Recognition of a bacterial ABM domain by a minibinder

A tyrosine on one strand of the target, a bacterial ABM domain-containing protein, met three side chains of the starting binder at once: a glutamate, a lysine and a methionine. It belonged to a largely nonpolar site built from strands, helices and loops. Every structure and outcome here was a computed prediction of binding, and none was measured.

Target sequence: MEKVIVRYKLKPGKAAENEQLIKAVYQQLHREGMEGLSYATYKLDDGLTFMHIANYSGEGKAPLPDIEAFKAFQAGMQDRCDELPVVYHVTEIGSYNLRYDYSGSSVESDNN

Starting binder, 75 residues: SEEERRERFRQAFDEMEEMFRKFEDGELTEEELLERFQELLENNGVSPEERRQLRNFLEFLLEGHKMFHGSRSRQ

Folding the sequences together gives this model.
Amino acid sequence: MEKVIVRYKLKPGKAAENEQLIKAVYQQLHREGMEGLSYATYKLDDGLTFMHIANYSGEGKAPLPDIEAFKAFQAGMQDRCDELPVVYHVTEIGSYNLRYDYSGSSVESDNN
Amino acid sequence: SEEERRERFRQAFDEMEEMFRKFEDGELTEEELLERFQELLENNGVSPEERRQLRNFLEFLLEGHKMFHGSRSRQ
């Protein structure tokens, strides 16, 4: 089981475009389904820094066809970023009420 | 000049992305991709920080590939 965090920072004025591309990725994931993947995206309070958190098995699950929305998101990354993506491979030290799916819903809100 | 440096970095970046596409298309194994990437870094005269940025971005592309296609560990 792999757990990764990706962090990047956008150029000023690029947040709306980046969010549209990300929303298209999640639309495609929800439409097609992807088993064995947990995936969430957060925008930090500066409005420009994004963090993606992914957890996936990597055990040779049959891959979905190309995720075109994800390719579109990746393709423009160099031009949108002031700080290019960095991948952190992380070890979970602990967790508490990390999932909000007692009713089976996906991650929805960043409300406190 | 700064302009020439930015152009060299952009060219290296574009070459890295093309190598990645060949890997996605099955024309290169991951090992061959990494070997060619190392040669790219040696041949383009990019700074140590620029090399780090290129490595980080290639890793970002590879993680995206693994996330959606599963591990292609050899066999």

The binder presented mainly its third helix and the loop after it. Each mutant was made from the running best, initially the starting binder, and compared with it. Throughout, mutated residues belong to the binder, and the residues they touched belong to the target.

The first mutant combined F57Y and H69Y. Phe57 had rested on the target's Met77, Leu84 and Pro85, while His69 in the loop hydrogen-bonded to Asp66. The pair was predicted to be advantageous and became the running best. Both tyrosines kept the old contacts, and Tyr69 also reached the target's Pro65. The binder's Arg72 gained the target's Pro63, although binder Leu61 left target Gln74. Extra loop packing may have helped.

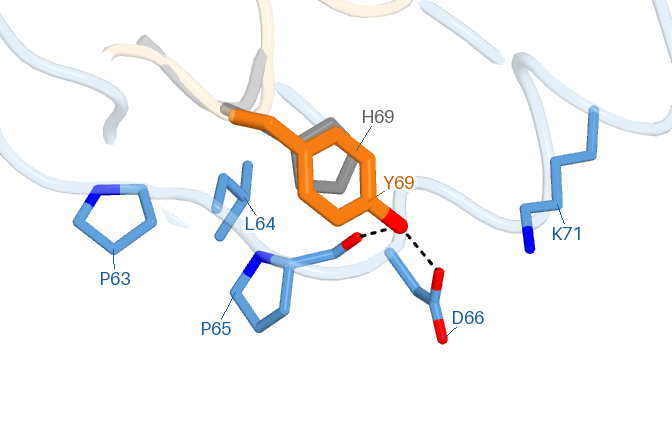
H69Y near the target's Pro65 and Asp66, with the old side chain gray, the new one orange and target residues blue. Here and below, any dashes link polar atoms that lie close in one sampled model; a bond that most other predictions lack is treated as absent in the text.

F9Y, Y69E and S71Y came next. Phe9 had grazed the target's Gln78 and Leu84, Tyr69 had held Pro65 and Asp66, and Ser71 had brushed Gly60 and Lys61. This set was predicted to be damaging. All three new residues made only faint contact, and the binder's Arg72 lost its packing, so a looser loop was a possible cause.

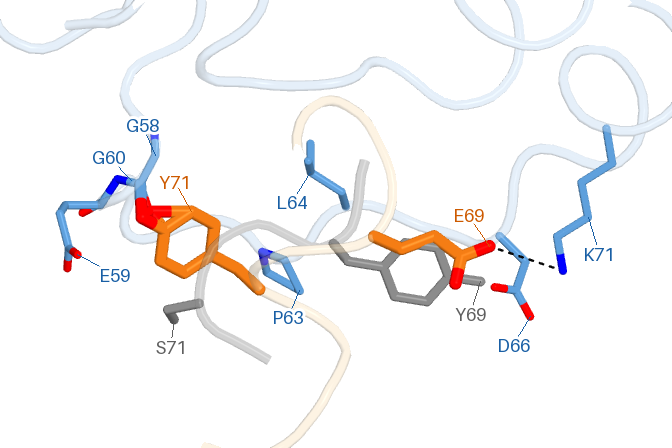
Y69E and S71Y with the target's Gly58, Glu59, Leu64 and Asp66.

E24W changed a first-helix residue with no steady partner, and G64V changed a third-helix glycine just touching the target's Phe70 and Gln74. The prediction was severely damaging, with no reliable placement of the binder. A branched side chain may not have fitted where glycine faced the target.

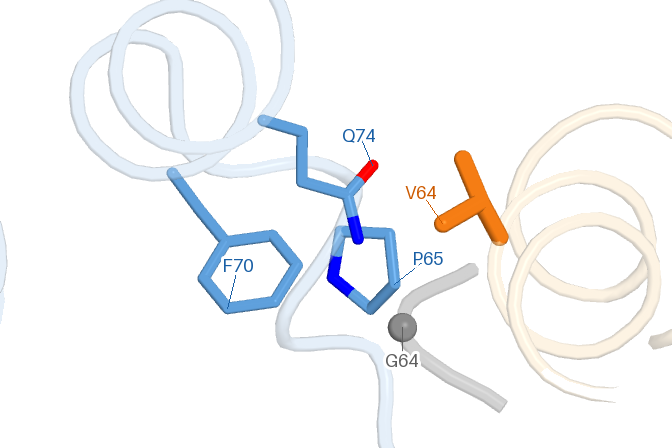
G64V beside the target's Pro65, Phe70 and Gln74.

Another mutant carried E63V, Y69H and S71D. Glu63 had hydrogen-bonded to the target's Tyr56 and lain against Val87 and His89; Tyr69 still held Pro65 and Asp66, and Ser71 skimmed Gly60 and Lys61. Predicted to be advantageous, all three mutations were carried forward. Val63 packed on the target's Tyr56 and Val87, while His69 and Asp71 made only light contact. Replacing a charge beside nonpolar strand residues may have outweighed the lost hydrogen bonds.

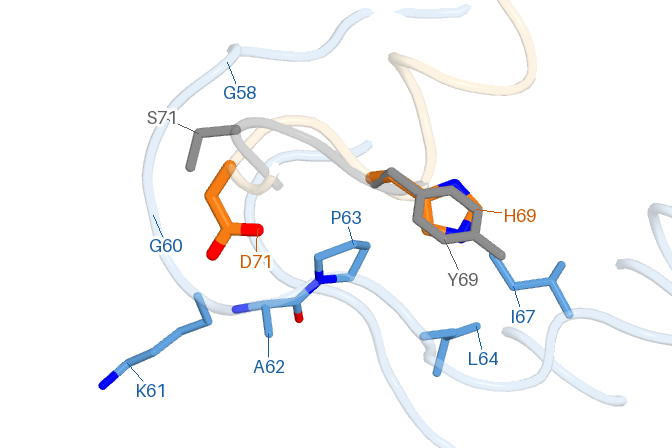
Y69H and S71D near the target's Gly58, Lys61, Pro63 and Leu64.

Y57L was paired with E59W. Tyr57 had covered the target's Met77, Leu84 and Pro85, and Glu59 had packed on Val87 and hydrogen-bonded to His89. Together they were predicted to be highly damaging, and the binding mode became uncertain. Losing either the broad ring or the polar partner for the histidine could have been responsible.

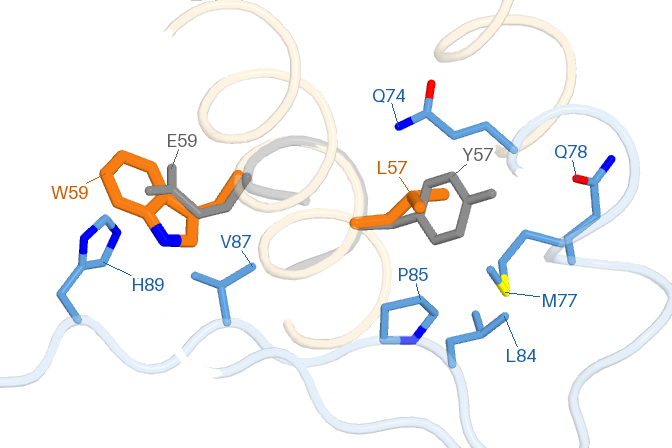
Y57L and E59W, overlaid on the earlier pose, with the target's Met77, Leu84, Val87 and His89.

In the mutant with Q53F, N56W and D71L, Gln53 had grazed the target's Leu84, Asn56 had sat on Val86, and Asp71 had brushed the loop around Gly60. The predicted effect was very damaging, and no convincing complex emerged. Two large rings may have crowded the edge of the site.

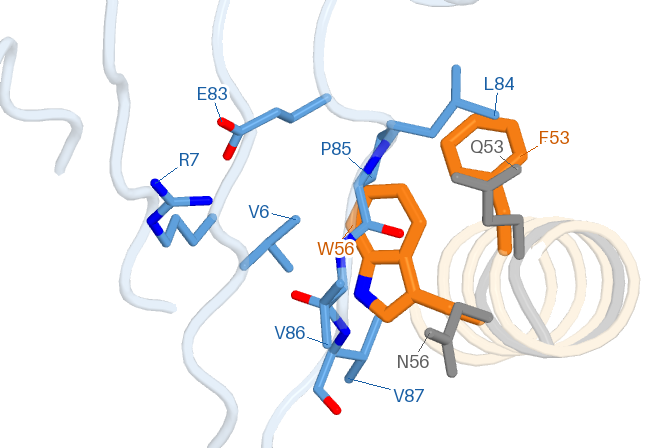
N56W and Q53F, overlaid on the earlier pose, with the target's Leu84, Pro85 and Val86.

F60L and R74L followed. Phe60 had nestled among the target's Val6, Gln74, Met77 and Pro85, whereas Arg74 scarcely reached Gly58 and Glu59. These mutations were predicted to be strongly damaging, leaving the binder without a dependable position. Leucine probably could not fill the space between strand and helix as the ring had.

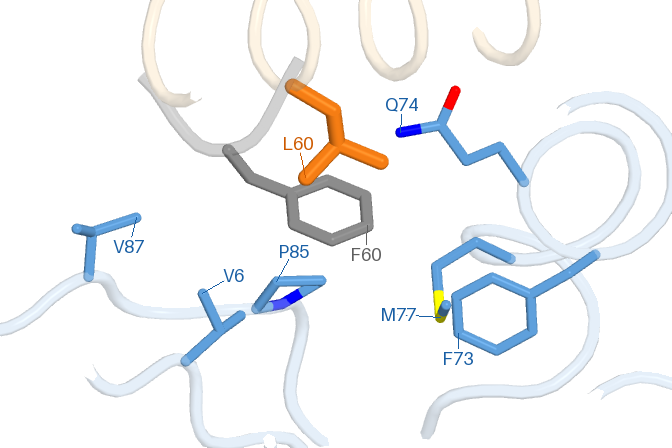
F60L among the target's Val6, Gln74, Met77 and Pro85.

Q53W, N56V and G70N altered the light contact with the target's Leu84, the packing on Val86 and a loop glycine with no regular partner. This mutant, too, was predicted to be severely damaging and had no trustworthy pose. Valine favors a helix poorly and tryptophan is bulky, but neither was tested alone.

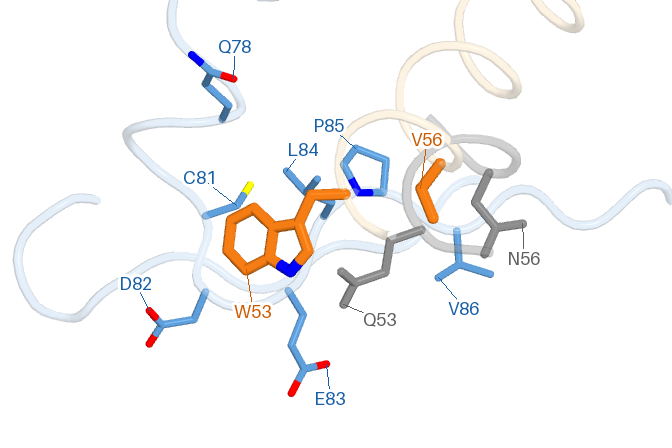
N56V and Q53W near the target's Leu84, Pro85 and Val86.

Y57L returned alongside F68I and G70S. Tyr57 lay on its patch around the target's Met77, Gly70 had no steady partner, and Phe68 occupied a pocket of Leu29, Met34, Leu37, Ile67 and Phe70. The combination was predicted to be highly damaging, and its placement was unresolved. Removing two rings probably sacrificed too much nonpolar contact.

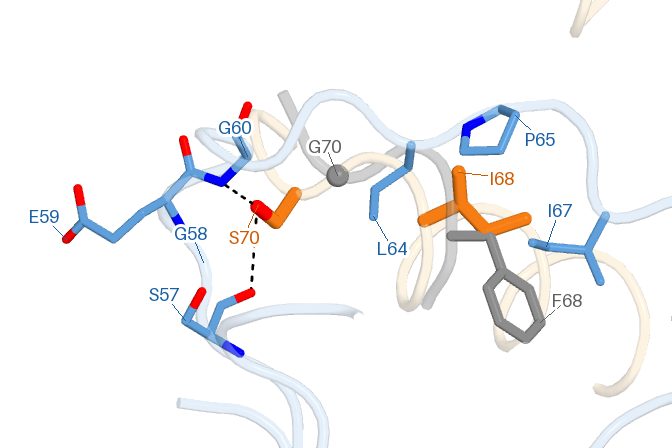
F68I and G70S near the target's Leu64, Pro65 and Ile67.

Y57M and F68M put flexible chains at the same two aromatic sites, on the target's Met77 patch and in its Leu29 pocket. The change was predicted to be very damaging. Binder Met57 lost the target's Leu84, and binder Met68 lost Leu29 and Leu37. Greasiness alone apparently could not replace the breadth of the rings.

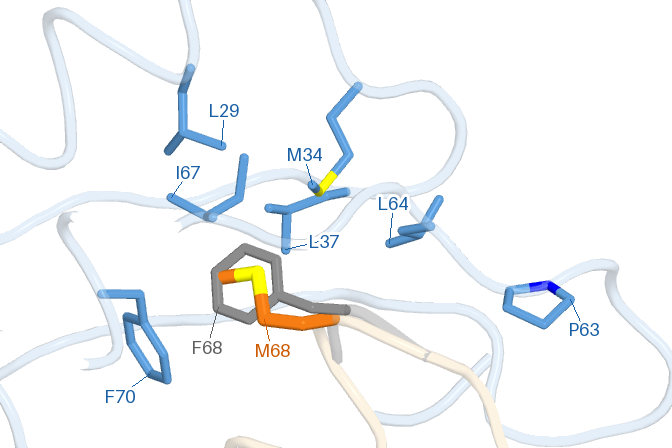
F68M among the target's Leu29, Met34, Leu37, Ile67 and Phe70.

M67I and H69E were then combined. Met67 had spread over the target's Leu37, Tyr39, Ala54, Tyr56 and Phe70, while His69 merely brushed Pro63 and Leu64. The mutant was predicted to be advantageous and took over as the running best. The binder's Ile67 kept only the target's Leu37 and Tyr56, and Glu69 lay against the oppositely charged Lys71. Binder Val63 eased away from target Tyr56, but binder Lys66 formed a salt bridge with target Glu2, binder Phe68 reached target Tyr39, and binder Leu61 regained target Gln74. The compact isoleucine may have let its neighbors settle. Glu69 had earlier appeared in a mutant that fared worse, so its value could depend on context.

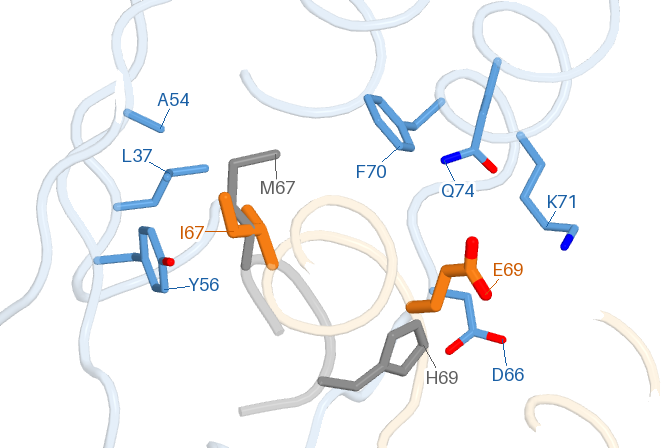
M67I and H69E with the target's Leu37, Tyr56 and Lys71.

E59I and D71L replaced two acids: Glu59, which packed on the target's Val87 and His89 and hydrogen-bonded to the latter, and Asp71, which grazed Lys61. The exchange was predicted to be damaging. Ile59 retained only the target's Val87, and Leu71 found no steady partner. The missing hydrogen bond was a plausible cost.

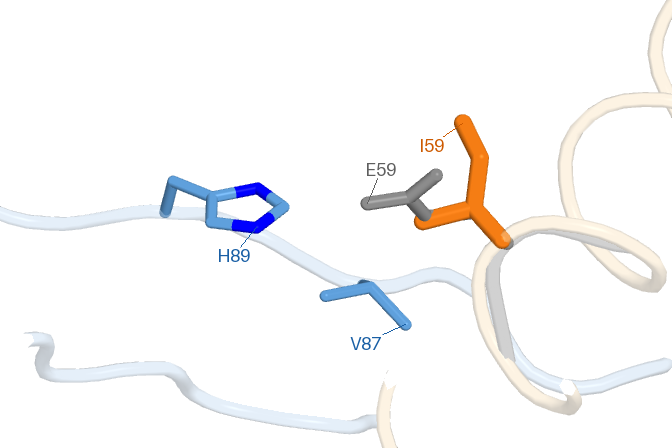
E59I beside the target's Val87 and His89.

F13Y, N56I and R72E changed residues that had packed on the target's Gln78, packed on Val86 and skimmed Leu64, respectively. The prediction was heavily damaging, with no credible docking arrangement. Position 56 again received a branched side chain awkward in helices, though the contacts did not identify a cause.

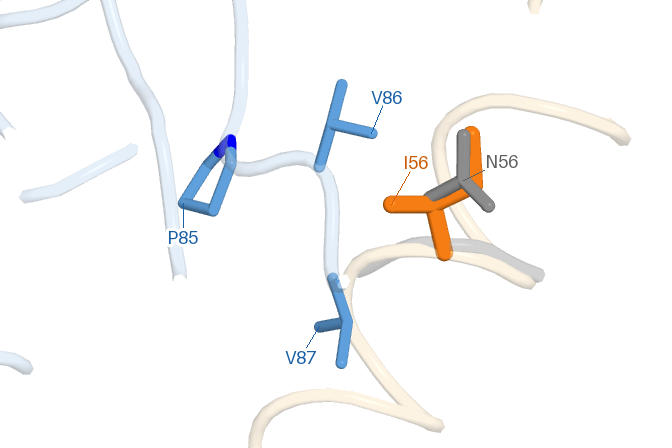
N56I next to the target's Pro85, Val86 and Val87.

F60T altered the ring lodged among the target's Val6, Gln74, Met77 and Pro85, and D71M altered the faint contact with Lys61. They were predicted to be severely damaging, and no pose could be trusted. Small, polar threonine would probably leave the ring's hollow largely empty.

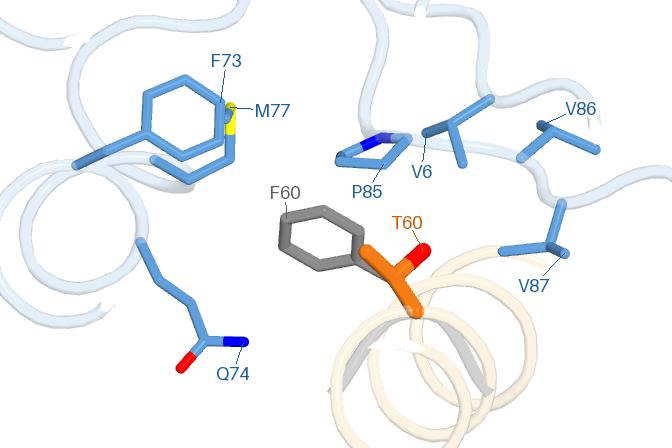
F60T, overlaid on the earlier pose, with the target's Val6, Gln74, Met77 and Pro85.

F60L was tried again, with V63A and R74W. Phe60 filled the same hollow, Val63 now lightly touched the target's Val4, Tyr56, Val87 and His89, and Arg74 had no lasting contact. A strongly damaging effect was predicted, again without a secure placement. The loss of Phe60, shared with earlier mutants that behaved alike, was the likeliest explanation.

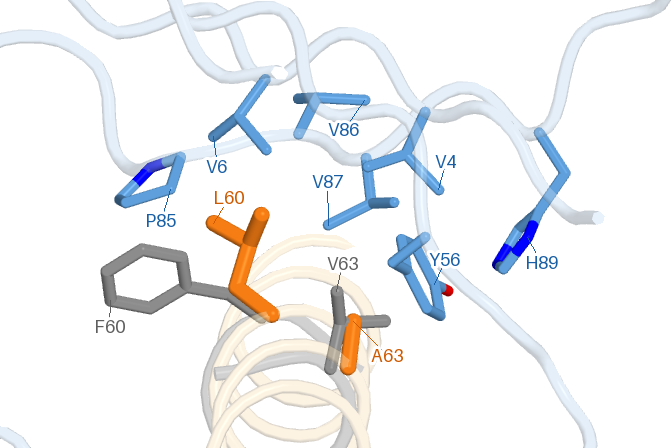
F60L and V63A, overlaid on the earlier pose, with the target's Val4, Val6, Tyr56 and Val87.

F13H and F68N made two phenylalanines polar. Phe13 had rested on the target's Gln78; Phe68 had packed on Leu29, Leu37, Tyr39, Ile67 and Phe70, with a backbone hydrogen bond to that isoleucine. The pair was predicted to be highly damaging and yielded no reliable complex. An amide was probably ill suited to so oily a pocket.

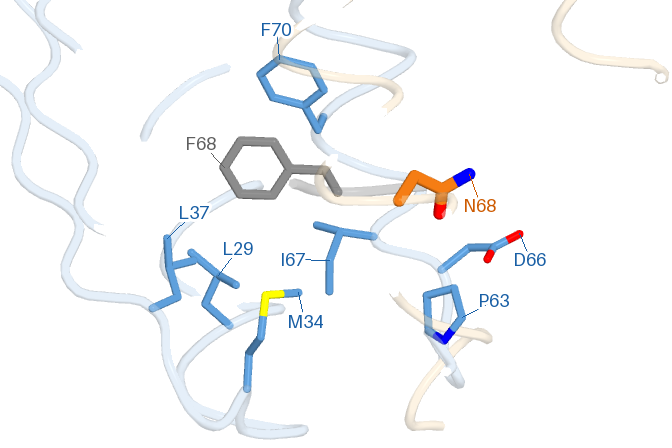
F68N, overlaid on the earlier pose, with the target's Leu29, Leu37, Ile67 and Phe70.

L61K, I67M and F68L changed the residues on the target's Gln74, on Leu37 and Tyr56, and in the Leu29 pocket, respectively. This set was predicted to be very damaging. Lys61 hardly reached its partner, and although Met67 spread further, Leu68 retained only the target's Ile67 and Phe70. The salt bridge and the binder loop's contacts with target Lys71 and Asp66 also vanished. An underfilled pocket probably contributed.

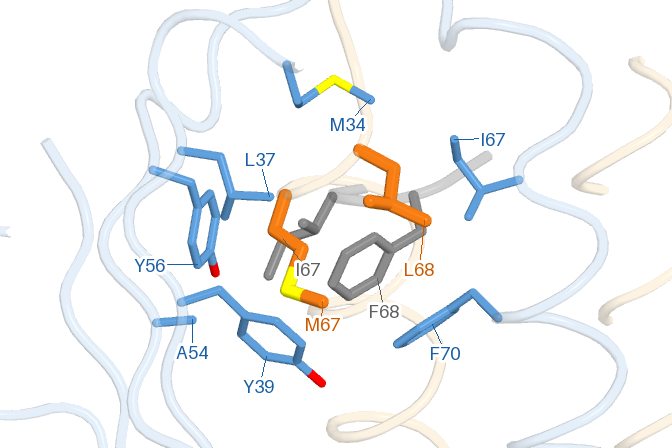
F68L and I67M with the target's Leu37, Tyr39, Tyr56, Ile67 and Phe70.

D25N, at a position with no steady partner, accompanied I67M, at the contact with the target's Leu37 and Tyr56. The outcome was predicted to be damaging. Asn25 stayed clear of the target and Met67 recovered its broad packing, but the binder lost Lys66's salt bridge, Phe68's backbone hydrogen bond and Glu69's contact. This suggested that isoleucine served by accommodating its neighbors, even though methionine itself touched more.

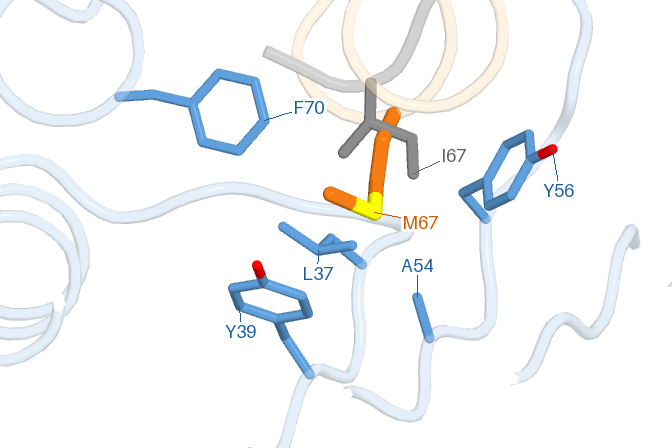
I67M among the target's Leu37, Tyr39, Ala54, Tyr56 and Phe70.

Q53Y and I67V modified the glancing contact with the target's Leu84 and the packing on Leu37 and Tyr56. They were predicted to be strongly damaging. Both new residues kept the same partners, so the contacts did not explain the decline.

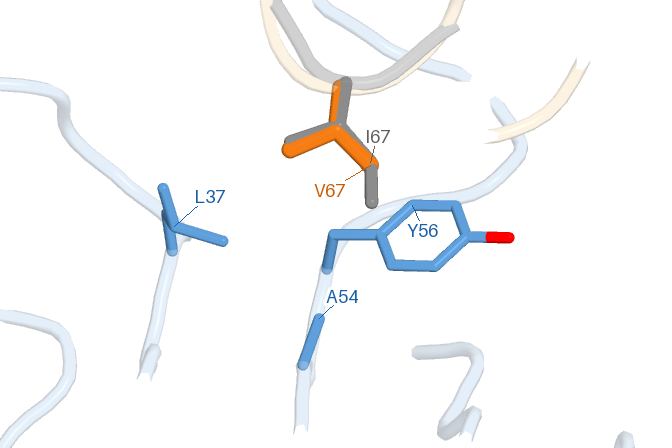
I67V beside the target's Leu37, Ala54 and Tyr56.

The best design overall was therefore the one completed by M67I and H69E. It differed from the start by F57Y, E63V, M67I, H69E and S71D, had a confidently modelled interface, and was predicted to bind far better.

Final binder: SEEERRERFRQAFDEMEEMFRKFEDGELTEEELLERFQELLENNGVSPEERRQLRNYLEFLLVGHKIFEGDRSRQ

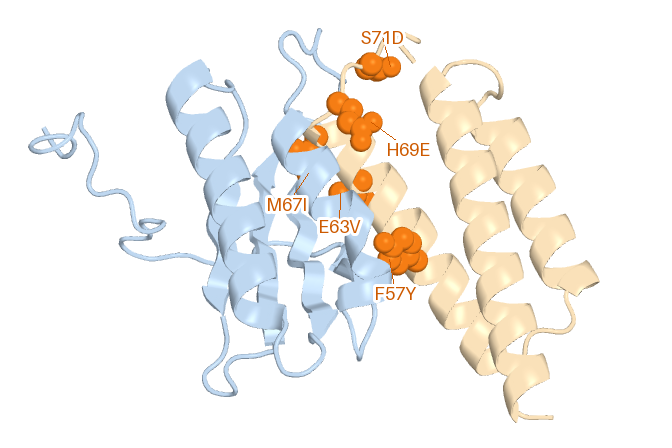
The final complex, with the target pale blue, the binder pale orange and the side chains that differ from the start as orange spheres.

The predictions favored a binder helix with three aromatic anchors: tyrosine or phenylalanine at 57 over the target's Met77, Leu84 and Pro85; phenylalanine at 60 between the target's Val6 and Met77; and phenylalanine at 68 in the pocket of the target's Leu29, Leu37 and Phe70. Around these they favored valine at 63 and isoleucine at 67, with glutamate at 59 for the target's His89, lysine at 66 for its Glu2 and, less certainly, glutamate at 69 near its Lys71. They disfavored mutants with nonaromatic anchors, rings at 53, bulky or branched residues at 56, or valine in place of the binder's Gly64. Because mutations always came in groups, each preference remained an inference, best supported where it recurred, as at binder positions 60 and 68.